# Changing an antibody Fv against a MerR-family regulator

Our target is a MerR-family transcriptional regulator from Porphyromonadaceae: MARRLFHRIKEVAHQLGEPVSTIRYWESVFPQISPQTTPKGVRQYTEKDIETFRAIRYLLREKGMTIEGAISQLNIKKTSLELRSDTLCQLRQIRHQLQALREALD

Our starting Fv, numbered sequentially along each chain, is: VH: QVQLVESGGGLVQPGGSLRLSCAASGLSLSNVILNWVRQAPGKGLEWVSVILKGDDTYYADSVKGRFTISRHNSKNTLYLEMNSLRPEDTAVYYCARHPTGTQVGMGVWGQGTTVTVSS VL: DIQLTQSPSSLSASVGDRVTITCQASQDDTYVFNWYQQKPGKAPKLLIYDRSNLDTGVPSRFSASGSGTDFTFTISSLQPEDIATYYCQHNYFGDDLIETFGGGTKVEIK

Every structure and binding outcome here comes from prediction, and none from measurement.

## Light-chain Asn53→Ser/Asn91→Ile

Within the light chain, Asn53→Ser/Asn91→Ile increases predicted affinity for the target. In CDR-L2, Asn53 hydrogen-bonds to target Glu68, which the serine only grazes. In CDR-L3, Ile91 trades asparagine's hydrogen bond to target Tyr25 for packing against it. A nonpolar neighbour may suit that ring, but we cannot credit either change alone. Both enter the parent sequence, our best so far and the basis for comparison.

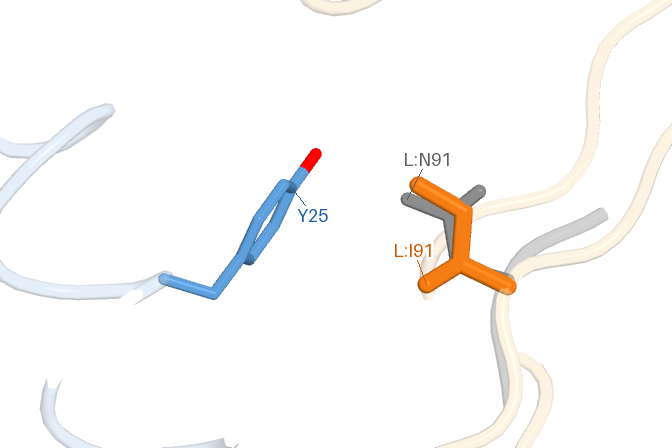
Light-chain Asn91→Ile beside target Tyr25, with the old side chain gray, the new one orange and the target blue. In every panel, a dashed line is a polar contact in that particular model; the discussion ignores those that don't recur across predictions.

## Light-chain Leu97→Tyr

Relative to the parent sequence, light-chain Leu97→Tyr makes a far poorer predicted binder. Leu97, in CDR-L3, rests against target Tyr25. With tyrosine, the complex cannot be modelled reliably, so crowding by the larger ring is only a guess. We keep leucine.

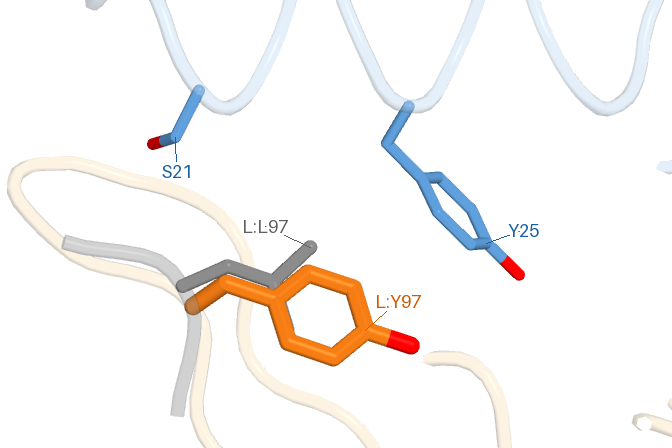
Light-chain Leu97→Tyr, with target Ser21 and Tyr25.

## Light-chain Gly94→Ser

The effect of light-chain Gly94→Ser on computed binding is about neutral. This CDR-L3 position hydrogen-bonds to target Ser21 through its backbone, which serine can do too. The backbone of light-chain Asp96 also picks up a bond to Ser21, without evident benefit. Glycine stays.

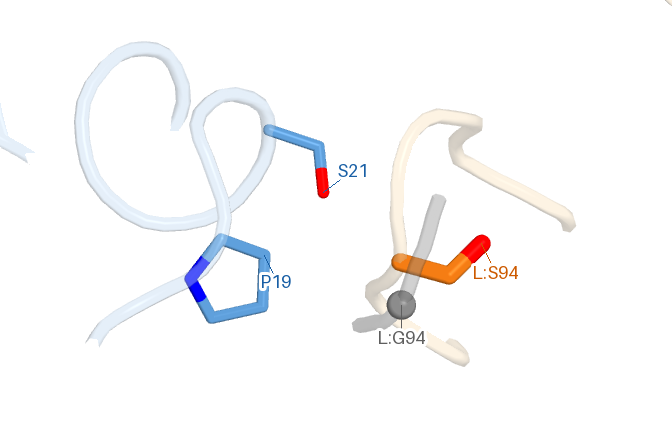
Light-chain Gly94→Ser, with target Pro19 and Ser21.

## Heavy-chain Val104→Asp

The heavy-chain Val104→Asp change hardly alters predicted affinity. In CDR-H3, valine lies against target Ile67, whereas aspartate finds no lasting partner. A backbone hydrogen bond between heavy-chain Gly101 and target Val29 disappears as well. These contacts seem dispensable, but with nothing gained, we keep valine.

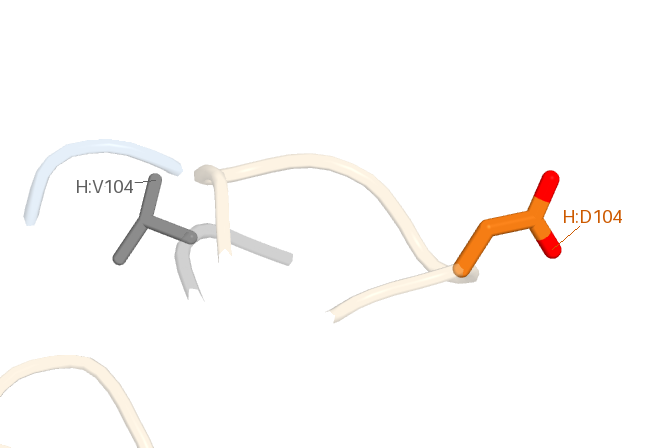
Heavy-chain Val104→Asp, with the old binder laid onto the new pose and no target residue near enough to draw.

## Heavy-chain Lys53→Trp

Compared with the parent sequence, heavy-chain Lys53→Trp is expected to bind far more weakly. This CDR-H2 lysine sits against target Ser28 and hydrogen-bonds to it through the main chain. Tryptophan keeps the packing but loses the bond, and light-chain Tyr49 stops packing against target Glu68. Perhaps the rigid, bulky indole shifts how the Fv sits. Lysine stays.

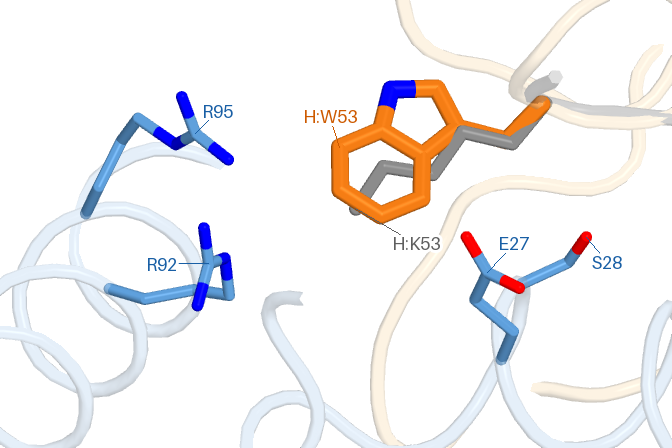
Heavy-chain Lys53→Trp, with the old binder laid onto the new pose, near target Glu27, Ser28, Arg92 and Arg95.

## Heavy-chain His98→Gly/light-chain Asp29→Asn

The joint effect of heavy-chain His98→Gly/light-chain Asp29→Asn on predicted binding is roughly neutral. In CDR-H3, glycine gives up histidine's hydrogen bond to target Tyr25. In CDR-L1, asparagine bonds to target Arg61, which aspartate only brushes. Heavy-chain Pro99 now meets target Val29, while the heavy-chain Gly101 bond and light-chain Tyr49 packing are lost. Gains and losses may cancel, or each may matter little. We carry neither change forward.

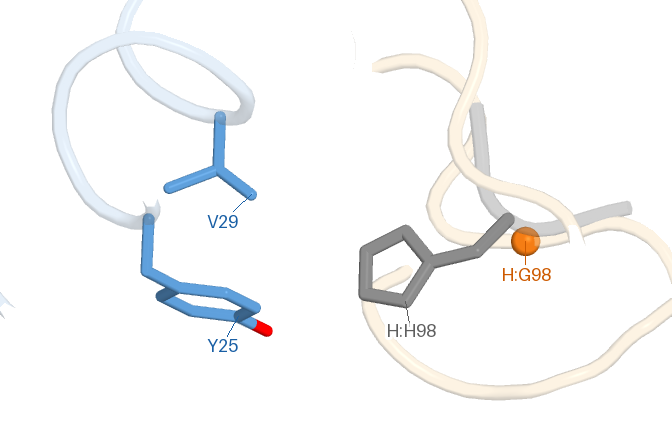
Heavy-chain His98→Gly, with target Tyr25 and Val29.

## Heavy-chain Thr100→Val

Within the heavy chain, Thr100→Val leaves modelled affinity about where it is. This CDR-H3 threonine hydrogen-bonds to the backbone of target Ser28 and touches target Val29. Valine, similar in shape but without the hydroxyl, holds neither contact, which suggests they contribute little. The parent sequence stands.

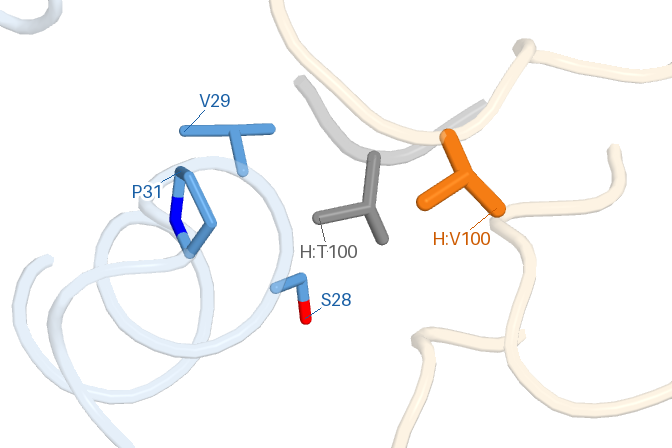
Heavy-chain Thr100→Val, with target Ser28, Val29 and Pro31.

## Heavy-chain Leu52→Ile

Relative to the parent sequence, heavy-chain Leu52→Ile gives a much poorer predicted binder. Both side chains reach from CDR-H2 to lie against target Arg24, and heavy-chain Thr100 even gains packing with target Ser28, so the contacts do not explain the drop. Branching closer to the backbone may fit poorly here. We keep leucine.

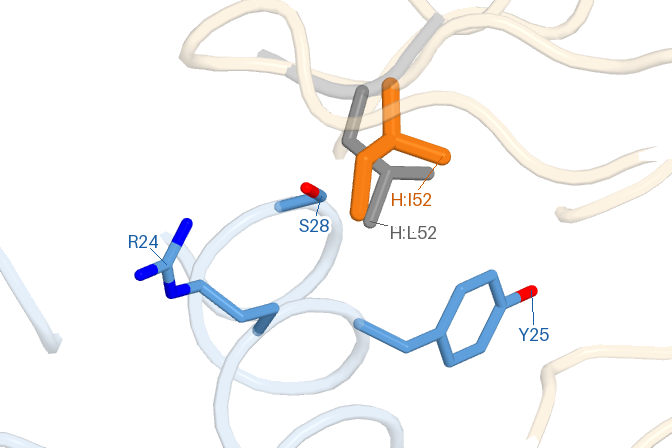
Heavy-chain Leu52→Ile, with target Arg24, Tyr25 and Ser28.

## Light-chain Arg51→Asn

The effect of light-chain Arg51→Asn on computed binding is strongly detrimental. From CDR-L2, arginine hydrogen-bonds to the backbone of target loop residues Gly64 and Met65. Asparagine is probably too short to reach, and makes no stable contact. Heavy-chain Gly101 also loses its bond to target Val29, and heavy-chain Thr102 its packing against target Glu68. Arginine stays.

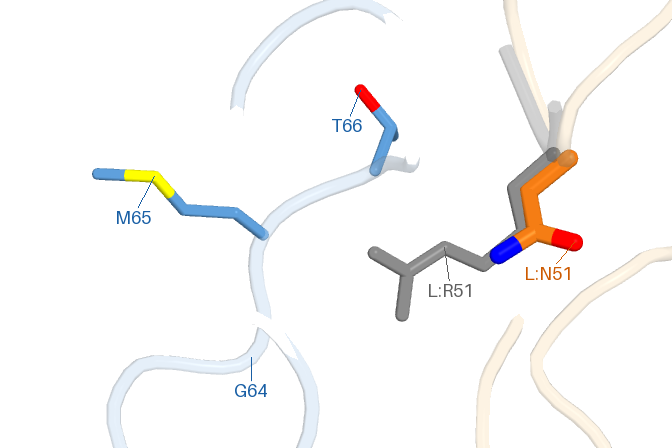
Light-chain Arg51→Asn, with target Gly64, Met65 and Thr66.

## Light-chain Phe93→Thr

The light-chain Phe93→Thr change increases predicted affinity. Notice that this smaller CDR-L3 residue still covers target Ser21, Thr22 and Tyr25, while adding a hydrogen bond to Thr22. A hydroxyl plausibly suits this polar stretch of helix better than a phenyl ring does.

Light-chain Tyr31 and Val32 also settle against target Tyr25 and Ile67, respectively. The design improves despite losing the hydrogen bonds from heavy-chain His98 and Gly101 and the packing of light-chain Tyr49, and it becomes the parent sequence.

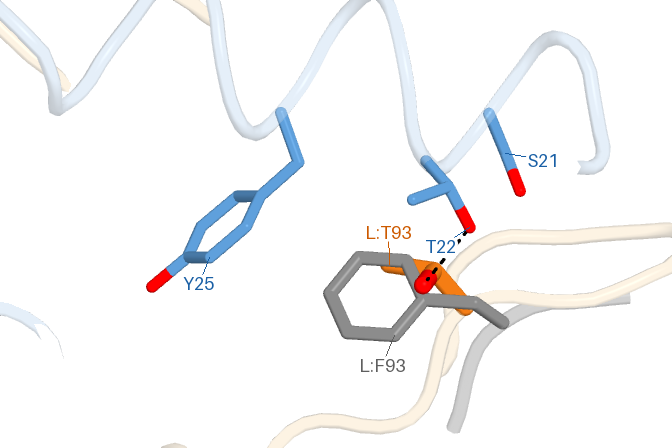
Light-chain Phe93→Thr, with target Ser21, Thr22 and Tyr25.

## Light-chain Asp50→Asn

Against this parent sequence, light-chain Asp50→Asn makes a poorer predicted binder. The CDR-L2 aspartate lies near target Glu68, so you might expect removing its charge to help. But it also hydrogen-bonds to the backbone of target Ile67 and Glu68, and packs against Thr66 and Ile67. Asparagine touches Thr66 and Glu68 without those bonds, and a salt bridge gained between light-chain Asp29 and target Arg61 does not compensate. The carboxylate's bonds apparently outweigh the repulsion, and we keep it.

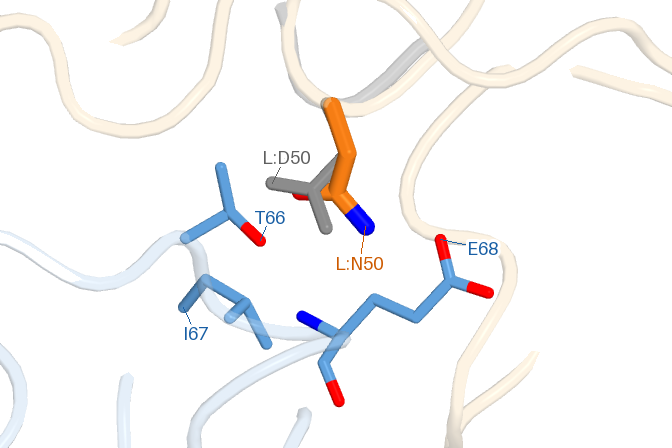
Light-chain Asp50→Asn, with target Thr66, Ile67 and Glu68.

## Light-chain Asp96→Asn

The effect of light-chain Asp96→Asn on modelled binding is essentially neutral. Either residue only skims target Ser21, so charge at this edge of CDR-L3 seems unimportant. The parent sequence is unchanged.

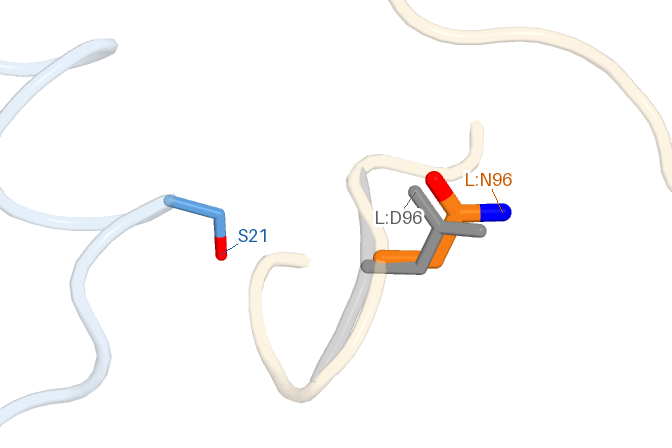
Light-chain Asp96→Asn, with target Ser21.

## Heavy-chain Leu52→Phe

Within the heavy chain, Leu52→Phe sharply decreases predicted affinity. Phenylalanine keeps leucine's contacts with target Arg24 and Tyr25 and adds Ser28, while heavy-chain Val104 gains target Val29. However, heavy-chain Lys53 loses its backbone hydrogen bond to Ser28, so the ring may be displacing its neighbour. Together with the isoleucine design, this suggests a site sensitive to shape. Leucine stays.

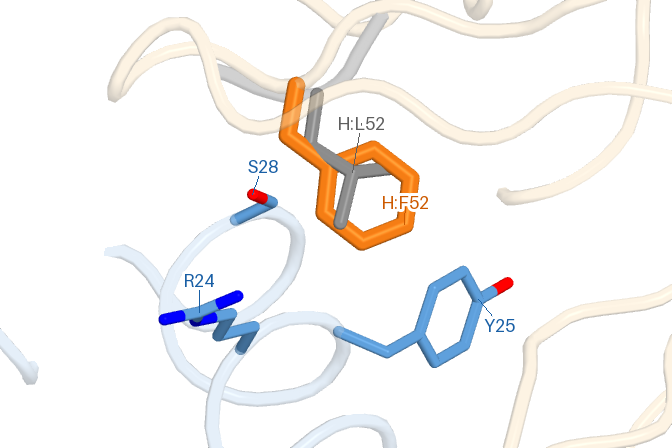
Heavy-chain Leu52→Phe, with target Arg24, Tyr25 and Ser28.

## Heavy-chain Gly54→Phe

Relative to the parent sequence, heavy-chain Gly54→Phe makes a better predicted binder. This CDR-H2 glycine scarcely reaches target Ser28 and Arg43. Phenylalanine lies against target Glu27, Pro35 and Arg43, and its backbone hydrogen-bonds to Arg43. The ring probably benefits from covering proline and the carbon stems of those charged side chains, even though heavy-chain Asp56 now sits near the like charge of Glu27. We carry this change forward.

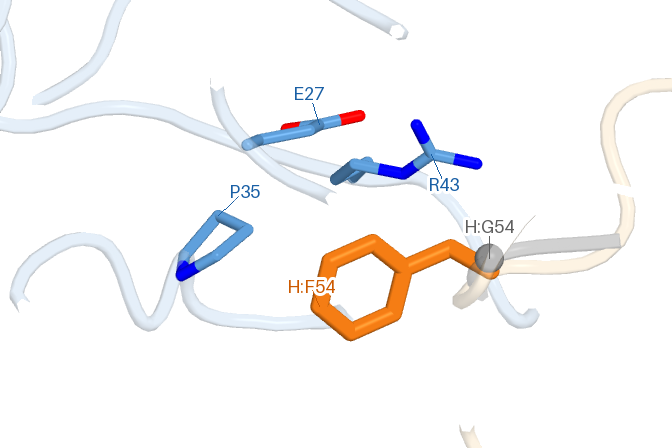
Heavy-chain Gly54→Phe, with target Glu27, Pro35 and Arg43.

## Heavy-chain Phe54→Ile

The effect of heavy-chain Phe54→Ile on predicted binding is detrimental. Isoleucine still meets target Glu27 and Arg43, but loses Pro35 and the backbone bond to Arg43. Separating heavy-chain Asp56 from Glu27 does not make up for that. Beyond being nonpolar, the ring's reach or flatness seems to matter, and we keep phenylalanine.

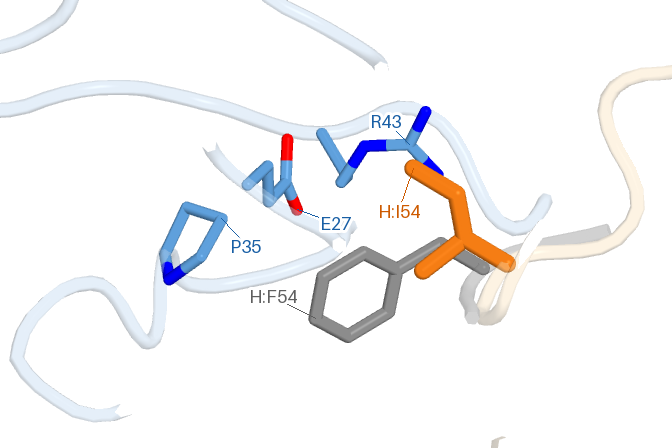
Heavy-chain Phe54→Ile, with target Glu27, Pro35 and Arg43.

## Heavy-chain Gly54→Phe with light-chain Asn53→Ser/Asn91→Ile/Phe93→Thr

Our best design combines these changes and is predicted to bind far better than the start, with a confidently modelled interface: VH: QVQLVESGGGLVQPGGSLRLSCAASGLSLSNVILNWVRQAPGKGLEWVSVILKFDDTYYADSVKGRFTISRHNSKNTLYLEMNSLRPEDTAVYYCARHPTGTQVGMGVWGQGTTVTVSS VL: DIQLTQSPSSLSASVGDRVTITCQASQDDTYVFNWYQQKPGKAPKLLIYDRSSLDTGVPSRFSASGSGTDFTFTISSLQPEDIATYYCQHIYTGDDLIETFGGGTKVEIK

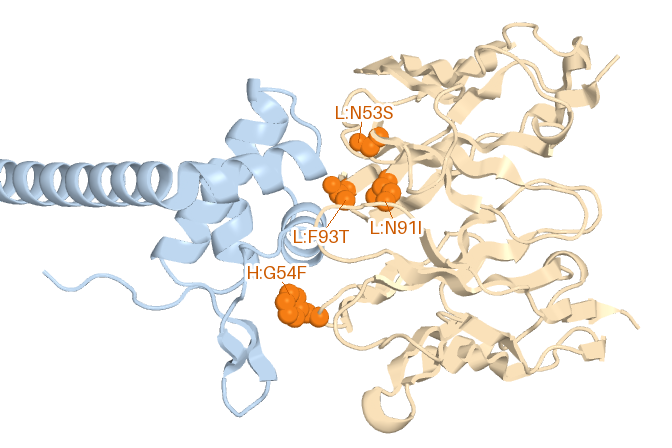
The whole final complex, with the target pale blue, the binder pale orange and the side chains that differ from the start as orange spheres.

So what does this target want? In the heavy chain, the predictions favor a closely fitted CDR-H2: leucine at 52 against target Arg24 and Tyr25, lysine at 53 with its backbone bond to target Ser28, and an aromatic ring at 54 reaching target Pro35. Heavy-chain Asp56 forms salt bridges with target Arg24 and Arg43, though no design tests it.

In the light chain, they favor a carboxylate at 50 and a long hydrogen-bond donor, arginine, at 51, together holding the target backbone between Gly64 and Glu68. Around target Thr22 and Tyr25, they favor a small hydroxyl-bearing residue at light-chain 93 and leucine at 97. Light-chain Ile91 is supported only alongside Ser53, which hydrogen-bonds to target Glu68 in the final model.

The predictions show little response to the changes tried in CDR-H3 or at light-chain 94 and 96. They argue against aromatic bulk at heavy-chain 52 and 53 or light-chain 97, isoleucine at heavy-chain 52 or 54, and trading the charged side chains at light-chain 50 and 51 for asparagine.